Biochemist: An arginine on one helix of the target, a DUF370 domain-containing protein from Leptotrichiaceae, meets two aspartates and a tyrosine from our antibody Fv.

The target is: MYIYIENNNFIPLKDIILIIEHSDFVKDKKNRDYLNKYRKKIIDLSRKEPRTIIMTNEFIYISSYTNRALKMRAEEMENLKNL

The starting Fv is: VH: DVKLVESGGGLVKLGGSLKLSCAASGFTFSDYIMSWVRQTPEKRLELVATIISPHHPMYHPDTMKGRFTISRDNAKNTLYLQMSSLKSEDTALYYCARQDEDYLYALGYWGQGTTLTVSS VL: DVVMTQTPLSLPVSLGDPASISCRSSQSVVDYLGDINLHWYLQKPGQSPKLLIYKVSNRASGVPDKFSGSGSGTDFTLKISRVEAEDQGVYFCSQGSPPYSTFGGGTKLEIK

Computed backbone of the complex, before any changes:
Amino acid sequence: MYIYIENNNFIPLKDIILIIEHSDFVKDKKNRDYLNKYRKKIIDLSRKEPRTIIMTNEFIYISSYTNRALKMRAEEMENLKNL
Amino acid sequence: DVKLVESGGGLVKLGGSLKLSCAASGFTFSDYIMSWVRQTPEKRLELVATIISPHHPMYHPDTMKGRFTISRDNAKNTLYLQMSSLKSEDTALYYCARQDEDYLYALGYWGQGTTLTVSS
Amino acid sequence: DVVMTQTPLSLPVSLGDPASISCRSSQSVVDYLGDINLHWYLQKPGQSPKLLIYKVSNRASGVPDKFSGSGSGTDFTLKISRVEAEDQGVYFCSQGSPPYSTFGGGTKLEIK
């Protein structure tokens, strides 16, 4: 059970703490301060526009895929595994 | 003093393979993001690959098509670039670079580079 | 792809005069926190690149205050208040974060 993001990264669902839309998350100053504090743990894979923040125990991923797109990609890859 | 020494460059035929190494000293290697940057004969700089940890390599999609593998051995303080299926456009001076002390998305230290020449 | 366009390509300057180098991005270079990942490097003759400025205007460690960076949107400038012989070389701007970082084509600064 994985989420598949840019640059051949895949994240086990069990490691995910939070998935949230970037624009919603950064509206709050406390959340912006949190991201700034943990910059060394941020892997920014967004090529044009940051859309989704994926927080895990080890790293914070930033993706240009929307929450919906990430769900669709996970379902597509699960279907390929069953073939 | 931060020191980065690249090695393993040379003359390689089209379609060949080569592994570059970068020996690091003067800092805690495992704490820093490391990159390979190449300078073409036209003097253009191109980011090739970046590695955050042994499990998180990242590649620039335009400079390779799955032909290169970046890795690091934190116990040996060494960064690697395995290159295969080499093309003439891969001819360049390859730099090992370390993240800046104050900002991780800037390249604060660069080695002297090792030259790869791909010939027919 | 974000294309970085530097002007001029060649910049002859008299010793002691100011210099100004421009870097333009093909699109916004603002990151997930609103920071602008626009950096400047100097490659002196026969040497590897060295970081001068990070995030538009922050001088890297050991860089003298005669170097200053500025800009916003897609237009960025590196200024050298008084050019000396040791400032000769090729200046590169760069944008972005790994793995998508791109570099400008360079500006060669020469003493005339």
């Amino acid at each position: 059970m994985y989420i598949y993001i840019e640059n051949n990264n895949f994240i086990p669902l069990k490691d995910i703490i939070l998935i949230i839309e970037h624009s919603d998350f950064v509206k709050d100053k406390k959340n912006r301060d949190y991201l700034n504090k943990y910059r060394k743990k941020i892997i920014d894979l967004s090529r044009k526009e940051p859309r989704t923040i994926i927080m895990t125990n080890e790293f914070i991923y930033i993706s240009s895929y929307t929450n919906r797109a990430l769900k669709m990609r996970a379902e597509e890859m699960e279907n390929l595994k069953n073939l | 003093d931060v020191k980065l020494v690249e090695s393993g460059g040379g003359l390689v035929k089209l379609g060949g393979s080569l592994k570059l190494s970068c020996a690091a000293s003067g800092f805690t290697f495992s704490d820093y993001i490391m990159s390979w940057v190449r300078q073409t004969p036209e003097k253009r700089l191109e980011l090739v690959a970046t590695i955050i940890s042994p499990h998180h390599p990242m590649y620039h999609p335009d400079t390779m098509k799955g032909r290169f593998t970046i890795s690091r051995d934190n116990a040996k303080n060494t960064l690697y670039l395995q290159m295969s299926s080499l093309k003439s456009e891969d001819t360049a001076l390859y730099y090992c670079a370390r993240q800046d002390e104050d900002y991780l998305y800037a390249l604060g230290y660069w080695g002297q580079g090792t030259t790869l020449t791909v010939s027919s | 792809d974000v294309v970085m366009t530097q002007t001029p390509l060649s910049l002859p300057v008299s010793l002691g005069d100011p210099a100004s180098i421009s870097c333009r991005s093909s699109q916004s270079v603002v990151d997930y926190l609103g920071d602008i990942n626009l950096h400047w490097y100097l490659q002196k003759p026969g040497q590897s690149p060295k970081l001068l400025i990070y995030k538009v205007s922050n001088r890297a460690s050991g860089v003298p205050d005669k170097f200053s960076g500025s800009g916003s949107g897609t237009d960025f400038t590196l200024k050298i208040s008084r050019v000396e012989a040791e400032d000769q070389g090729v200046y590169f701007c760069s944008q972005g974060s790994p793995p998508y970082s791109t570099f400008g084509g360079g500006t060669k600064l020469e003493i005339k």

Structural biologist: That is R39, numbering sequentially along each chain. Binder residues carry VH or VL, and all others are the target's. Every structure and binding effect here comes from computation, not measurement.

Biochemist: VH L104 rests against R39 and K40. Can you tell me whether VH L104->E improves affinity?

Structural biologist: Yes, predicted affinity improves, making this the current lead. Glutamate keeps both contacts, while VH Y103 gains packing against R39 and VL Y32 against L35. An acid probably suits these two basic neighbours better than leucine does.

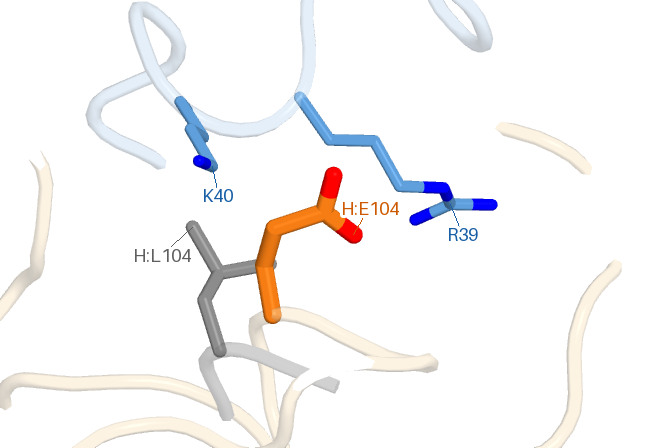
VH L104->E beside R39 and K40, with the old side chain gray, the new one orange and target residues blue. The close-ups each come from a single predicted structure, whose polar contacts are dashed; only those that persist from model to model count as bonds in the text.

Biochemist: VL G96 just grazes K48. Does VL G96->R raise, lower or preserve binding?

Structural biologist: It lowers predicted binding. Arginine hydrogen-bonds to the S46 and R47 backbones, but VL P99 loses L45 and VH E104 loses K40. Accommodating it apparently costs more than the new bonds return.

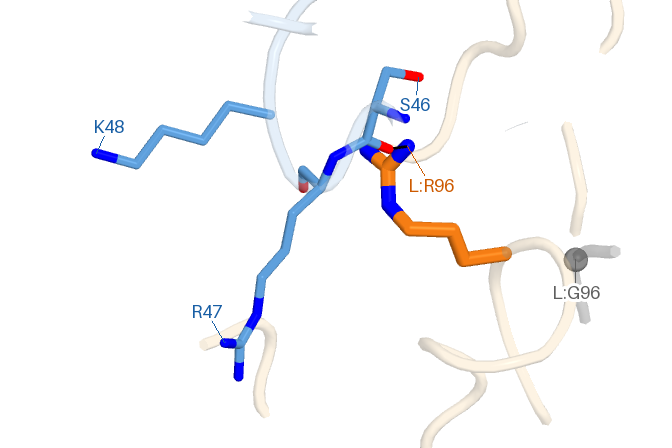
VL G96->R with S46, R47 and K48.

Biochemist: VL S97 lightly brushes D44. Does VL S97->Y reduce affinity?

Structural biologist: Yes, computed affinity falls sharply. No reliable pose emerges, so crowding by the ring is only a guess.

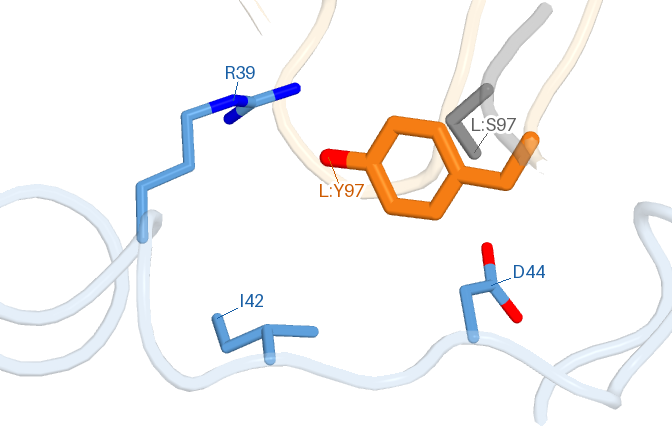
VL S97->Y with R39, I42 and D44.

Biochemist: VH H56 hydrogen-bonds to N9 and Y61 and lies against I43, F59 and Y61. Does VH H56->Y strengthen the hold?

Structural biologist: No, modelled binding stays roughly level, so histidine remains. Tyrosine only skims E58 and F59, but VH P54 gains contact with F59, which may partly compensate.

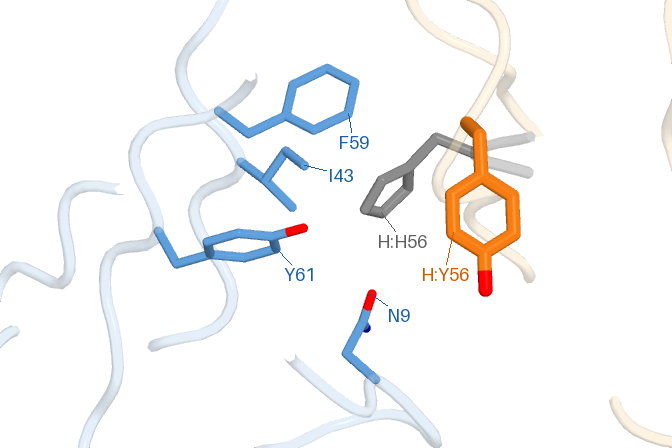
VH H56->Y with N9, I43, F59 and Y61.

Biochemist: VH M58 sits against I43. Before I order VH M58->L, does it hurt binding?

Structural biologist: No, it is predicted to help, and it joins the current lead. Leucine still meets I43, though VL Y32 loses L35. The contacts don't explain the gain; perhaps a branched, less flexible side chain settles more easily.

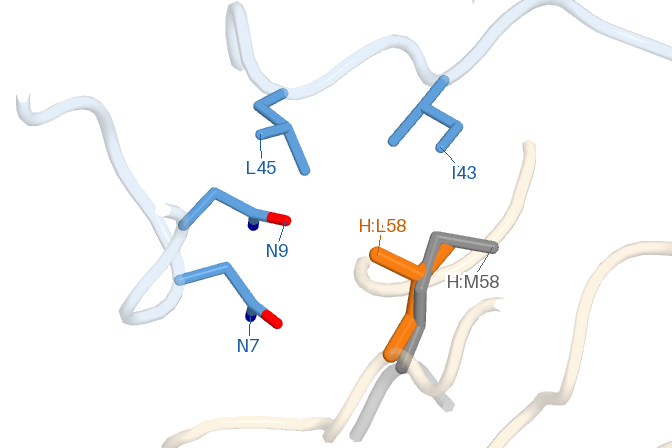
VH M58->L with N7, N9, I43 and L45.

Biochemist: VL L33 lies along R32, L35 and N36. Does VL L33->F make a better binder?

Structural biologist: No, a worse one by prediction. Phenylalanine contacts L35, N36, R39 and I42 in a shifted pose. VL S28 gains hydrogen bonds to K48, but VH Y103 and VH E104 lose R39, suggesting the ring is too bulky for the original arrangement.

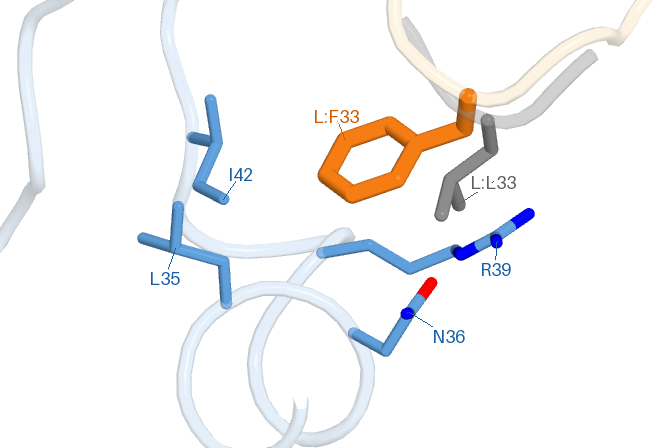
VL L33->F with L35, N36, R39 and I42, the old binder laid onto the new pose.

Biochemist: VH Y103 hydrogen-bonds to R39 and leans against it. Does affinity improve with VH Y103->R?

Structural biologist: No, predicted affinity drops. Arginine finds no stable partner, VL K55 ends up near R39, and packing on I43 and K40 thins. Positive charge is probably unwelcome here.

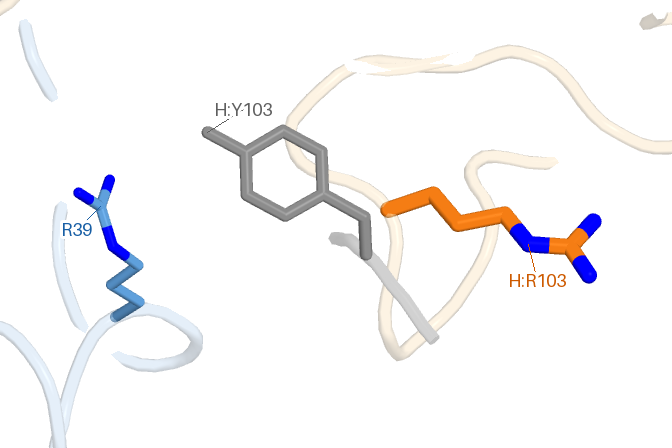
VH Y103->R with R39.

Biochemist: This round returns to VL S97 and its faint contact with D44. Is binding raised, lowered or preserved by VL S97->M?

Structural biologist: Greatly lowered, in the prediction. There is no trustworthy pose to interpret, but flexibility apparently doesn't make a larger residue acceptable.

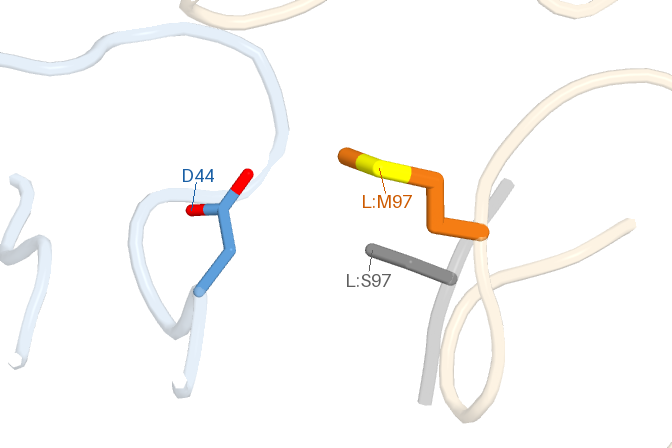
VL S97->M with D44.

Biochemist: Does VL S97->Q, at that same serine beside D44, reduce affinity?

Structural biologist: Yes, expected affinity falls steeply. Glutamine hardly reaches I42 and D44. Salt bridges form from VH E101 to K40 and VH E104 to R39, yet VH Y103 loses R39. With aromatic, aliphatic and polar replacements all faring badly, the position probably needs to stay small.

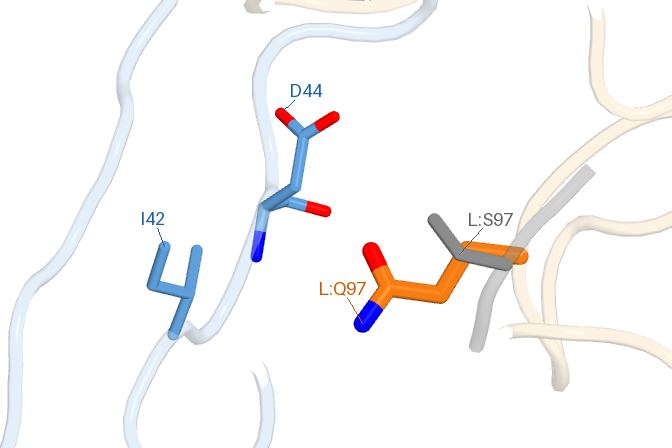
VL S97->Q with I42 and D44.

Biochemist: VH L58 now contacts I43. Does VH L58->I tighten the grip?

Structural biologist: No, computed binding is about the same, and leucine stays. Isoleucine also meets I43, and VL Y100 gains a hydrogen bond to the L45 backbone. Either branched side chain seems to serve.

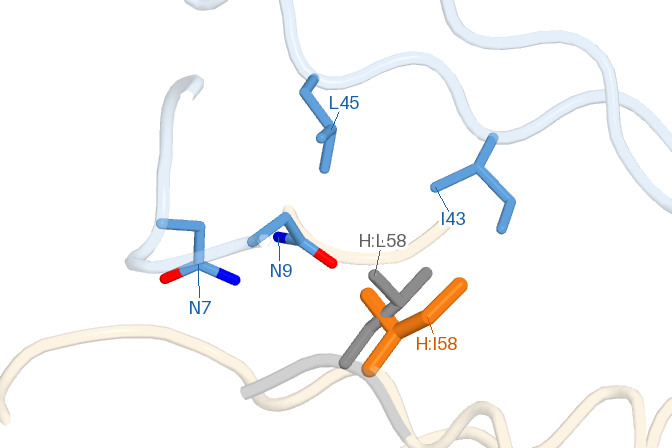
VH L58->I with N7, N9, I43 and L45.

Biochemist: VL Y32 nestles among I42, D44, P50 and I62, its backbone hydrogen-bonded to H22. Before VL Y32->A goes on the order sheet, does it hurt?

Structural biologist: Yes, predicted binding suffers badly. Alanine keeps the backbone bond, P50 and I62, but loses I42 and D44, while VL L33 slips from R32 and N36 toward R39 and I42. The ring likely fills space that alanine cannot.

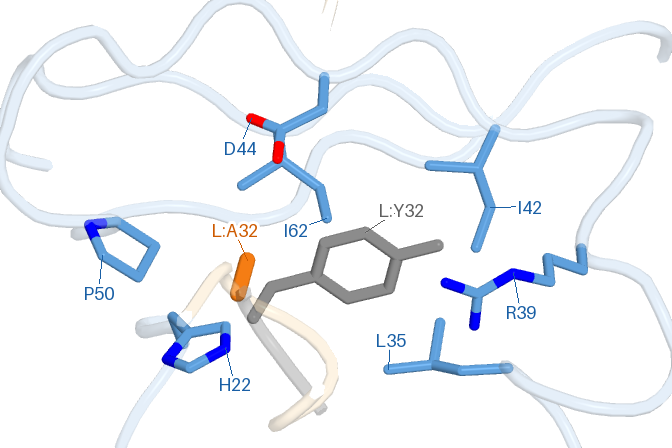
VL Y32->A with H22, L35, R39, I42, D44, P50 and I62.

Biochemist: VH Y105 rests on R39. Is the binder better with VH Y105->D?

Structural biologist: No, it is modelled as worse. Aspartate makes a salt bridge to R39, but VH Y103 loses its hold there and VL K55 sits close to that arginine. Another acid apparently cannot replace the aromatic contacts.

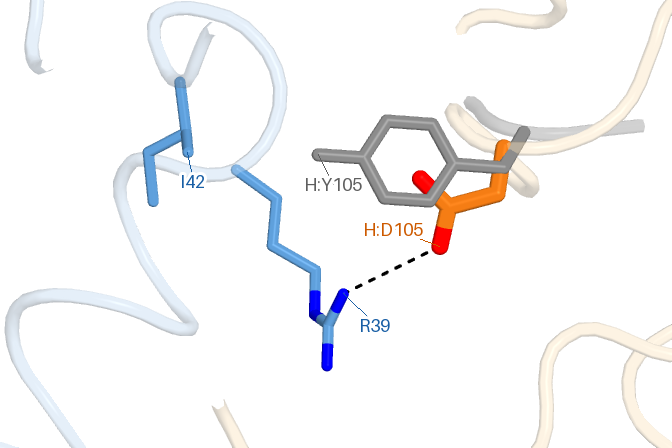
VH Y105->D with R39 and I42.

Biochemist: VH I52 touches F59 in the current lead. Can you say whether VH I52->M improves affinity?

Structural biologist: Yes, predicted affinity improves, and the mutation is carried forward. Methionine reaches both I43 and F59, so its longer chain probably covers this hydrophobic strand surface more fully.

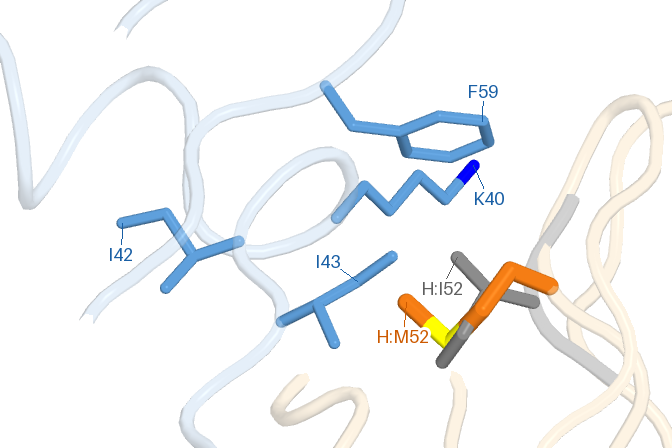
VH I52->M with K40, I42, I43 and F59.

Biochemist: VL V30 has only a glancing contact with K48. Does VL V30->A raise, lower or preserve binding?

Structural biologist: It preserves computed binding, and valine stays. Alanine is equally peripheral. Elsewhere, backbone hydrogen bonds involving R39 and K48 appear while one to K40 disappears, so the changes may balance out.

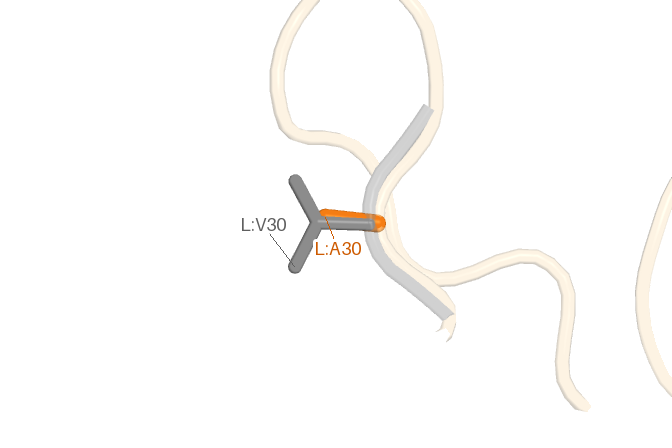
VL V30->A, with no target residue close enough to draw.

Biochemist: VL Q95 hydrogen-bonds to K48. Does VL Q95->K weaken affinity?

Structural biologist: Yes, the predicted loss is large. Lysine makes no lasting target contact, and the bonds from VH H56 to N9 and VH Y103 to R39 go too. Repulsion from K48 is a plausible cause.

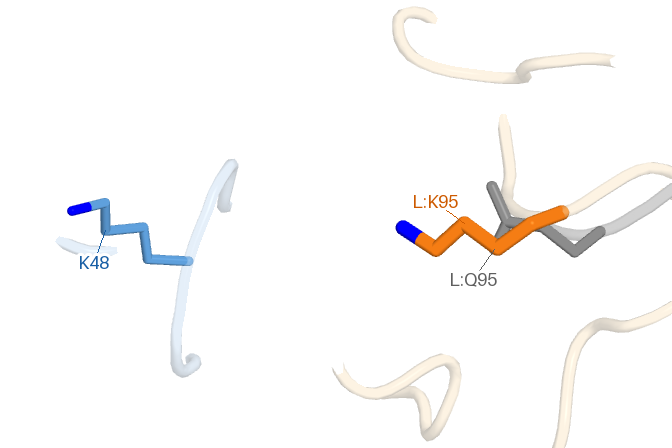
VL Q95->K with K48.

Biochemist: VL Y100 lies against L45 and R47. Does VL Y100->R strengthen binding?

Structural biologist: No, modelled binding gets far weaker. Without a dependable pose, I can only suspect that losing the ring and adding positive charge near R47 is costly.

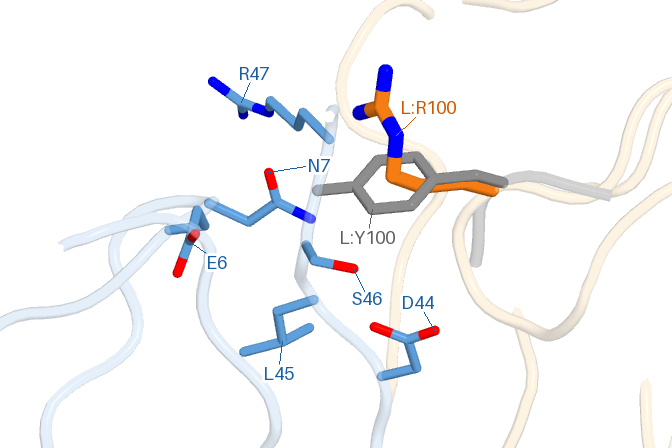
VL Y100->R with E6, N7, D44, L45, S46 and R47.

Biochemist: VH Y105 now only brushes R39 and I42. If I order VH Y105->R, should I expect it to hurt?

Structural biologist: Yes, predicted binding suffers. Arginine hydrogen-bonds to the I42 backbone. R39 gains a salt bridge with VH E104, but loses the one with VL D31 and its hydrogen bond with VH Y103. Since aspartate also fares worse, tyrosine may help organize the residues around R39.

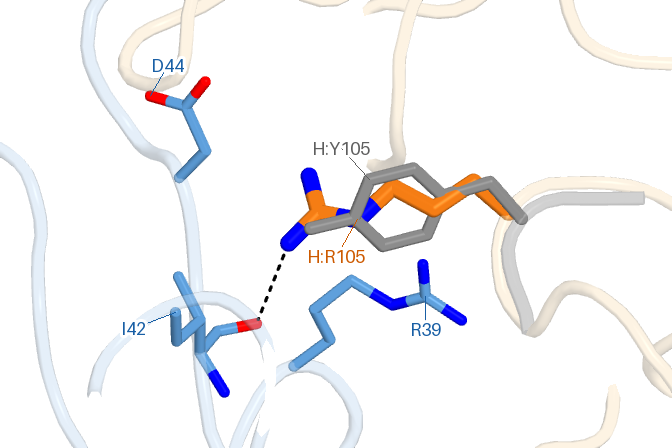
VH Y105->R with R39, I42 and D44.

Biochemist: VL D31 forms a salt bridge with R39. Does VL D31->Q give a better binder?

Structural biologist: No, a far worse one by prediction. Glutamine has no steady partner, and VH H56 loses N9 and I43, though new contacts appear at H22 and I42. The charge pair probably helps position the whole interface.

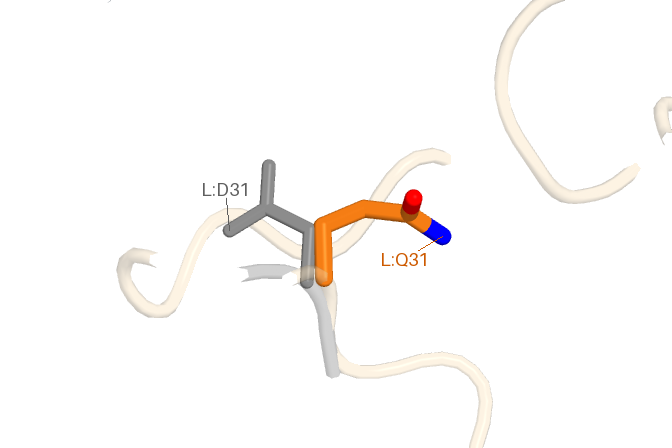
VL D31->Q, the old binder laid onto the new pose, with no target residue close enough to draw.

Biochemist: Which design comes out best overall?

Structural biologist: The one combining VH L104->E, VH M58->L and VH I52->M. It is predicted to bind far better than the start, with a confidently modelled interface.

Its sequence is: VH: DVKLVESGGGLVKLGGSLKLSCAASGFTFSDYIMSWVRQTPEKRLELVATIMSPHHPLYHPDTMKGRFTISRDNAKNTLYLQMSSLKSEDTALYYCARQDEDYEYALGYWGQGTTLTVSS VL: DVVMTQTPLSLPVSLGDPASISCRSSQSVVDYLGDINLHWYLQKPGQSPKLLIYKVSNRASGVPDKFSGSGSGTDFTLKISRVEAEDQGVYFCSQGSPPYSTFGGGTKLEIK

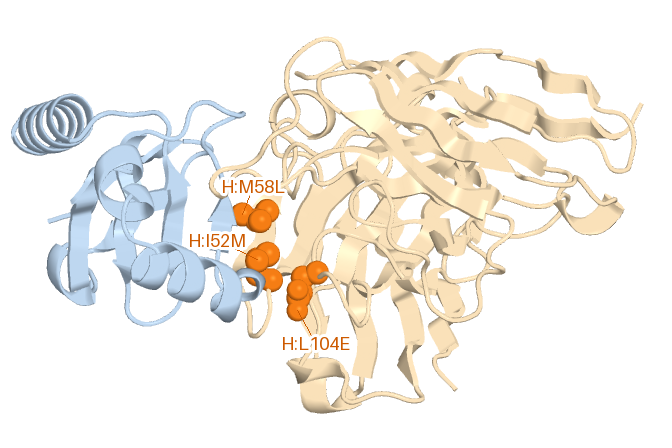
The final complex, target pale blue and binder pale orange, with side chains that differ from the start as orange spheres.

Biochemist: So what does this target want from a binder?

Structural biologist: The predictions favor acids and tyrosines around R39 and K40: VL D31 and VL D35 for salt bridges, VH E104 alongside, and rings at VH Y103 and VH Y105. On I43 and F59 they favor aliphatic side chains, VH M52 and leucine or isoleucine at VH 58. They also favor keeping aromatic VL Y32 and VL Y100, modestly sized VL L33 against the helix, and neutral, polar VL Q95 facing K48.

They disfavor new positive charge near R39, R47 or K48, and extra bulk at VL L33, VL G96 or VL S97. A new hydrogen bond or salt bridge need not help if the existing contacts around R39 are lost along the way.